Researcher: What is the target?

Modeller: An immunity protein 30 domain-containing protein from Burkholderia, possibly just one domain of it. The binder is a 66-residue minibinder.

Researcher: Here are the sequences.

Target: MTTAADQIIAALNAFVADSDSDTRNVRDLYDILGDTFQMLPVEDKIRVVPAMFDIMERAPDADLGSPGPLVHAIESLGIAAYEQRLIESVRNRPMYLNLWMVNRILNANTNTTERAPLLNLLRGVREHPLAANVIQEAERFLEHQEKCSEG

Starting binder: LSESQKEKLEKLAFQLNRLLNGVGRDLASHIKAGPGVEEQIEKSKKRVKRIIAQFEKEVKEVLEEN

Where is the site?

Modeller: The binder's two helices and connecting loop lie across a mostly helical surface, running from the target's Asp22 and Tyr30, past its Ser66 loop and His72, to Trp100 and His144. Every structure and outcome here is computed, not measured.

Researcher: The first trial puts Arg18Glu + Glu39Trp into the binder. Is predicted binding up, down or flat?

Modeller: Down, with no reliable pose. In the binder's first helix, Arg18 lies against target Tyr30 and forms a salt bridge with Asp31, which glutamate would probably repel. Glu39, in the second helix, only grazes target Arg140, but its replacement may contribute.

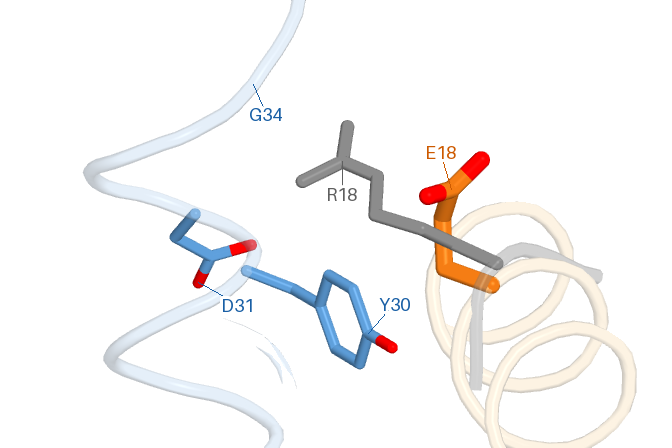
Arg18Glu near target Tyr30 and Asp31, with the old side chain gray, the new one orange and target residues blue. Throughout, dashed lines are the polar contacts of just the one model drawn; the text counts only contacts that most of the models share.

Researcher: Is Asp26Val + Gln40Ser predicted to bind more tightly than the working design?

Modeller: No, far more weakly, and the placement is uncertain. Asp26, in the first helix, hydrogen-bonds to target His72 and the backbone of Ser66 and Gly68. Valine's side chain cannot do that. Serine may also be too short to reach target Ser66 as Gln40 does from the second helix.

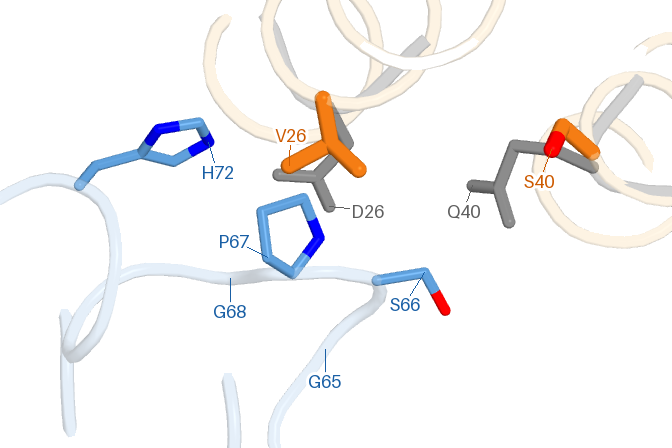
Asp26Val + Gln40Ser laid onto the earlier pose, beside target Ser66, Gly68 and His72.

Researcher: Would Asp26Thr + Glu39Asp disrupt binding?

Modeller: Yes, severely, the model predicts. It gives no dependable pose, but threonine's hydroxyl is probably a poor substitute for a carboxylate that accepts hydrogen bonds from several directions. Position 39 keeps its charge while losing reach.

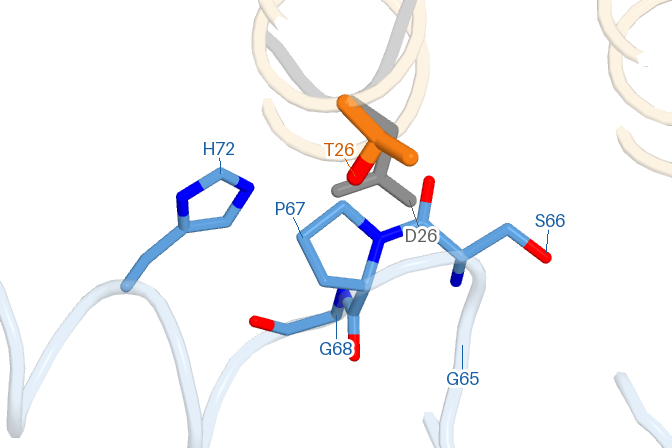
Asp26Thr laid onto the earlier pose, near target Ser66, Gly68 and His72.

Researcher: Is Glu39Asp + Gln40Lys an upgrade or a downgrade?

Modeller: A predicted downgrade, without a trustworthy pose. Lysine trades the neutral amide that bonds to target Ser66 for a longer, charged group. That may fit poorly, though I cannot separate it from the shortening at 39.

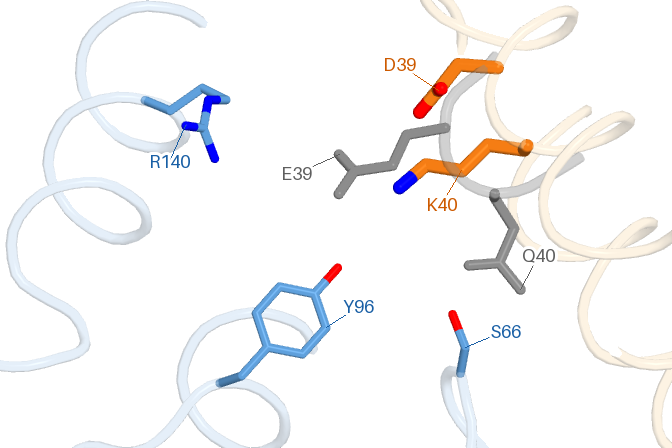
Glu39Asp + Gln40Lys with target Ser66, Tyr96 and Arg140.

Researcher: Up, down or flat for Arg18Gln + Asp26Glu?

Modeller: Down in the prediction, and the binder shifts. Gln18 still meets target Tyr30 but has no salt bridge to Asp31, which pairs with binder Lys11 instead. Glu26 bonds to target Ser66 but loses Gly68 and His72. Binder Leu19 and Ile51 gain target Thr23, while binder Arg25 and His30 lose their packing on target His72 and Trp100. This suggests that length matters at 26 as well as charge.

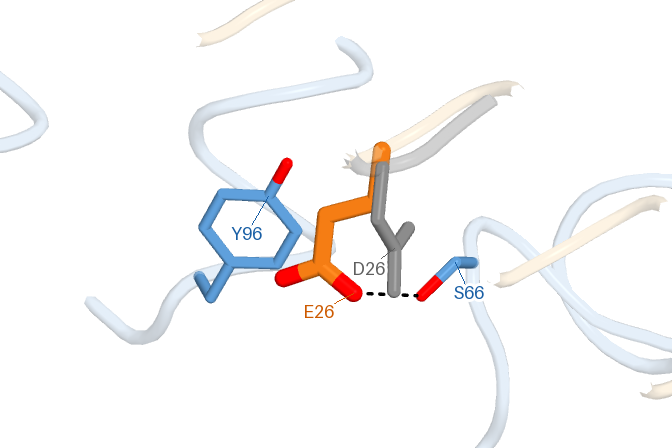
Asp26Glu near target Ser66 and Tyr96, with the old binder laid onto the new pose.

Researcher: Does Gly22Val + Glu58Thr bind more tightly?

Modeller: No, modelled binding is much weaker, with no settled pose. Gly22, in the first helix, brushes target Tyr30, and there may be no room for a branched side chain. Threonine also removes the second helix's salt bridge from Glu58 to target Arg27.

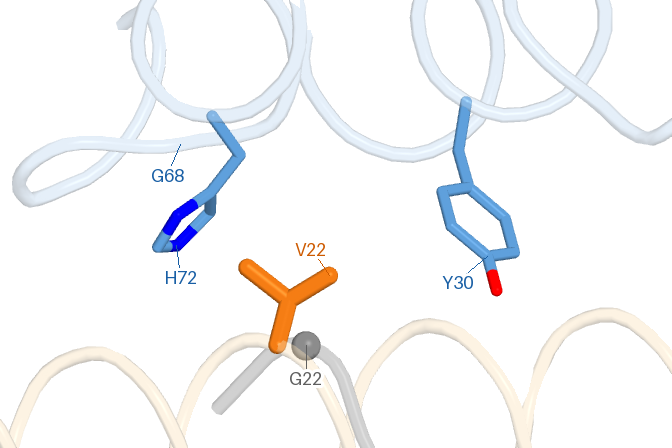
Gly22Val among target Tyr30, Gly68 and His72.

Researcher: Would Leu19Trp + Gly22Ile disrupt binding?

Modeller: Yes, the predicted loss is large and the pose unreliable. Leu19 nestles against target Val26 and Arg27. Enlarging both it and the glycine one helical turn away plausibly holds the helix off the surface.

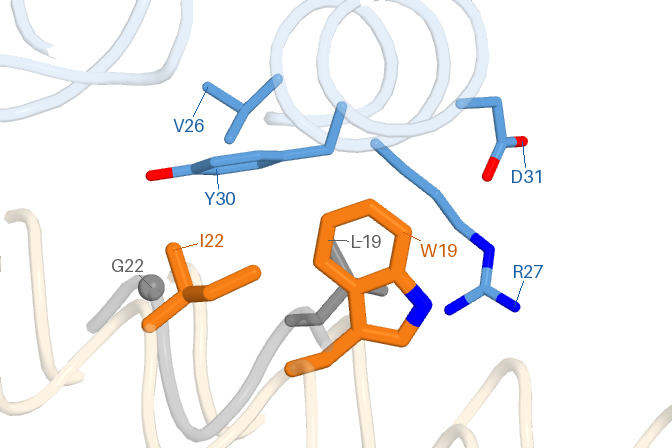
Leu19Trp + Gly22Ile facing target Val26, Arg27 and Tyr30.

Researcher: Upgrade or downgrade for Ser29His + Gln40Trp?

Modeller: A steep predicted downgrade. Ser29, in the first helix, rests on target Trp100, and Gln40 bonds to the target's Ser66 backbone. Rings might crowd either spot, but without a credible pose that is only inference.

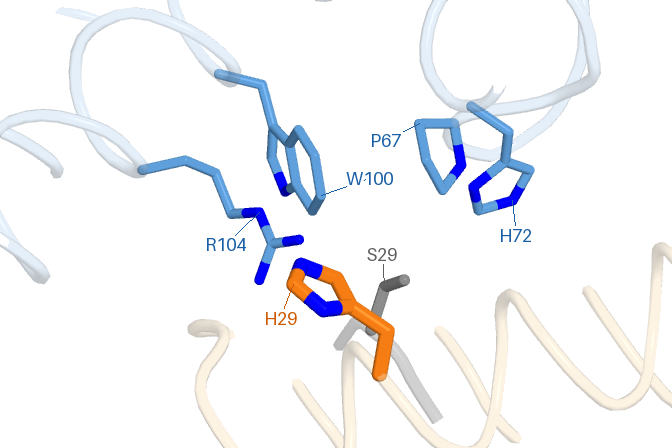
Ser29His laid onto the earlier pose, among target Pro67, His72, Trp100 and Arg104.

Researcher: Which way does binding go with Phe14Tyr + Pro35Phe?

Modeller: Up, by the prediction, so this becomes the working design. In the binder's loop, Pro35 packs only against target His144, whereas phenylalanine spreads across Arg140, Phe141 and His144, good partners for an aromatic ring. Phe14, in the first helix, skims target Asp35, and Tyr14 makes no steady contact here. The loop therefore seems the likelier source, even though binder Ser29 and His30 loosen their hold on target Trp100 and Ser66, respectively.

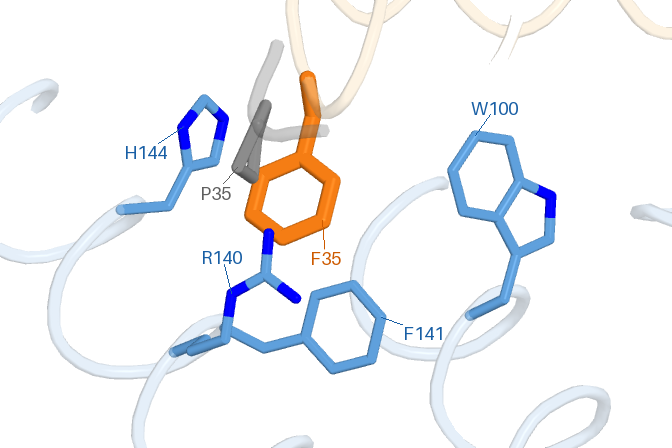
Pro35Phe beside target Arg140, Phe141 and His144.

Researcher: Does Ser29Gln + Glu39Val bind more tightly than that?

Modeller: No, it is predicted to be weaker. Gln29 turns glancing contacts into packing on target Pro67, Trp100 and Arg104, with hydrogen bonds to Glu75 and Trp100. Binder Phe35 also reaches Trp100. But Glu39 forms a salt bridge with target Arg140 in the working design, and valine gives that up. The lost pairing, or the cost of confining glutamine, may outweigh the gains.

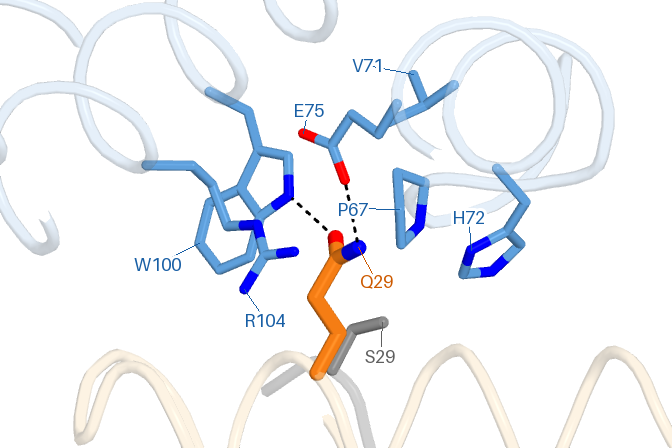
Ser29Gln near target Pro67, Glu75, Trp100 and Arg104.

Researcher: Would Gln15Arg + Asp26Leu disrupt binding?

Modeller: Yes, badly in the model, which finds no convincing pose. Leucine has roughly aspartate's shape but none of its side-chain hydrogen bonding. Gln15, in the first helix, bonds to target Asp31 and lies against Arg27, so arginine there would meet both an opposite and a like charge.

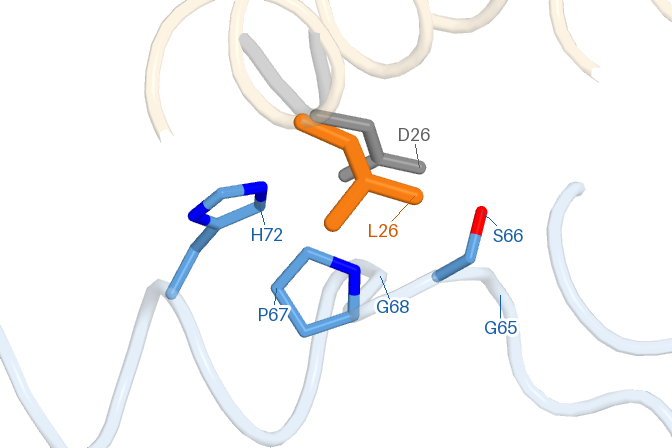
Asp26Leu laid onto the earlier pose, near target Ser66, Gly68 and His72.

Researcher: Is Ser29Ala + Ala33Ser an upgrade or a downgrade?

Modeller: A predicted upgrade, and both replacements carry forward. These first-helix positions previously made only faint contact. Now Ala29 sits against target Trp100 and its backbone bonds to Arg104, as does Ser33. Small side chains may let the helix settle close, with the methyl suiting the ring and the hydroxyl suiting the arginine.

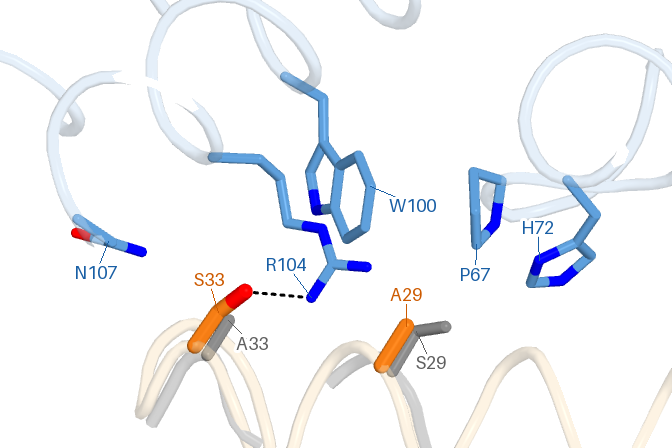
Ser29Ala + Ala33Ser beside target Trp100, Arg104 and Asn107.

Researcher: Up, down or flat after Phe35Trp + Lys43Arg?

Modeller: Flat in the prediction, so the working design stays. Tryptophan covers the same target patch as phenylalanine, and Arg43, in the second helix, leans on target Ser66 where lysine hardly reaches. Binder Arg18 gains a bond to the target's Tyr30 backbone, while Asp26 loses one to Ser66. The larger ring seems to add little.

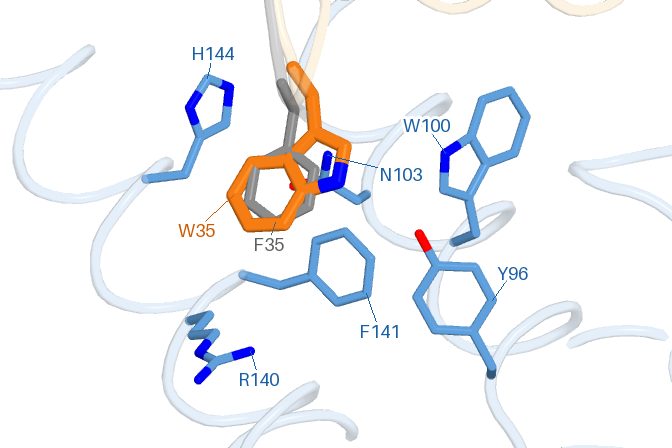
Phe35Trp against target Arg140, Phe141 and His144.

Researcher: Does Leu19Phe + Arg25Gly bind more tightly?

Modeller: No, predicted binding is far weaker. Phe19 keeps target Val26 and Arg27 and adds Thr23, and binder Gln15 gains a bond to Arg27. However, glycine removes nearly all of Arg25's contact with target His72 and may destabilize the first helix. That is a plausible cause, although bulk at 19 could also cost something.

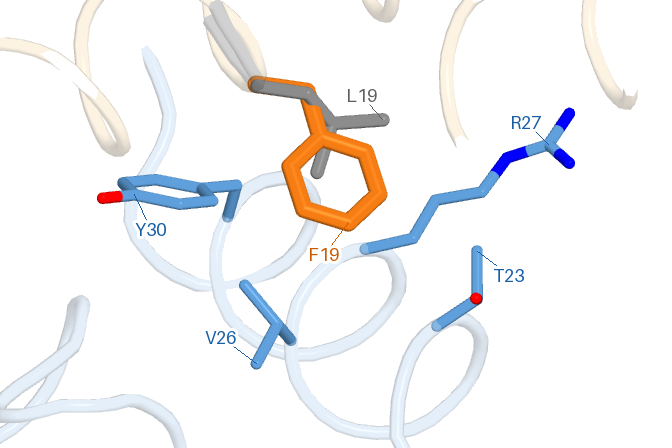
Leu19Phe next to target Thr23, Val26 and Arg27.

Researcher: Would Asp26His + Glu39Gln disrupt binding?

Modeller: Yes, a heavy loss is predicted, with no secure pose. Histidine is polar but probably cannot reproduce aspartate's compact fit against the target's Ser66 loop. Glutamine lacks the charge for a salt bridge to target Arg140.

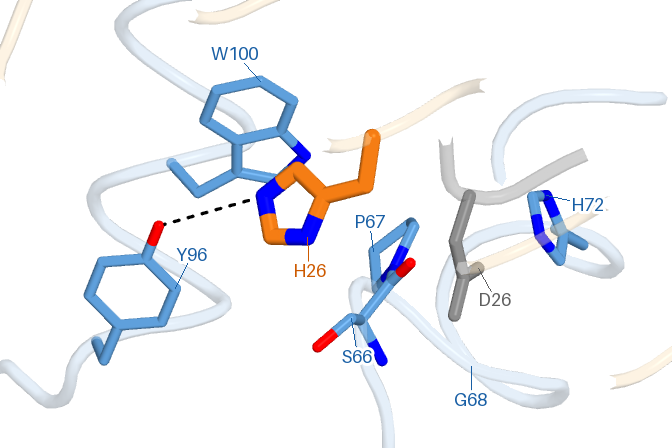
Asp26His near target Ser66, Pro67, Gly68 and His72.

Researcher: Upgrade or downgrade for Gly34Gln + Lys43Glu?

Modeller: An upgrade in the model, and both are kept. Before and after, loop position 34 only skims target His144, and position 43 only skims Ser66. Binder Gln15 swaps packing on target Arg27 for a hydrogen bond, and Asp26 loses its bond to the Ser66 backbone. These contacts do not explain the gain.

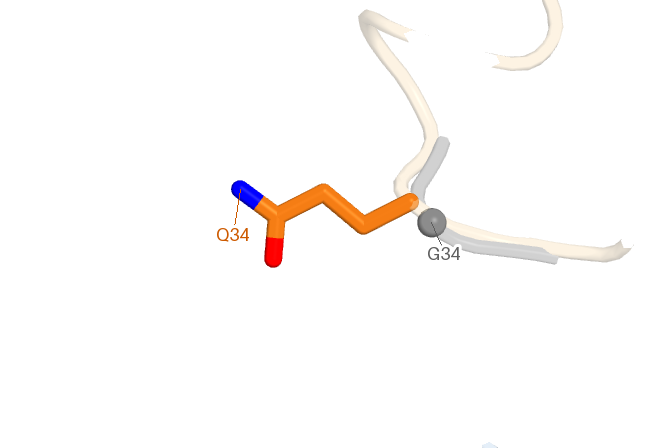
Gly34Gln, with no target residue close enough to be drawn.

Researcher: Which design comes out best overall?

Modeller: That one, with Phe14Tyr + Ser29Ala + Ala33Ser + Gly34Gln + Pro35Phe + Lys43Glu. It is predicted to bind far better than the start, with a confident interface in which binder Tyr14 now hydrogen-bonds to target Asp35.

Final binder: LSESQKEKLEKLAYQLNRLLNGVGRDLAAHIKSQFGVEEQIEESKKRVKRIIAQFEKEVKEVLEEN

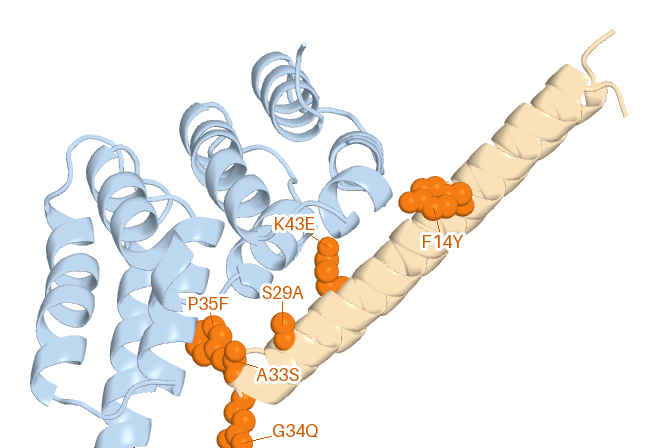
The final complex, with the target pale blue, the binder pale orange and side chains that differ from the start as orange spheres.

Researcher: So what does this target want from a binder?

Modeller: Replacements came in pairs, so individual preferences are inferred. The predictions most consistently favor aspartate at binder position 26, facing target Gly68 and His72. They also favor an aromatic ring at 35 against target Arg140, Phe141 and His144, and small residues at 29 and 33 beside target Trp100 and Arg104.

Around these, they support keeping binder Gln15, Arg18 and Leu19 along the target's Val26-to-Asp31 stretch, Arg25 on target His72, and Gln40 at target Ser66. Glutamates at 39 and 58 pair with target Arg140 and Arg27. Binder His30 and Arg47 also hold target Trp100 and Asp63, though neither is varied here.

They disfavor even conservative replacements at 26, added bulk at 19, 22 or 29, glycine at 25, and giving up those salt bridges. Extra contacts alone do not guarantee better predicted binding.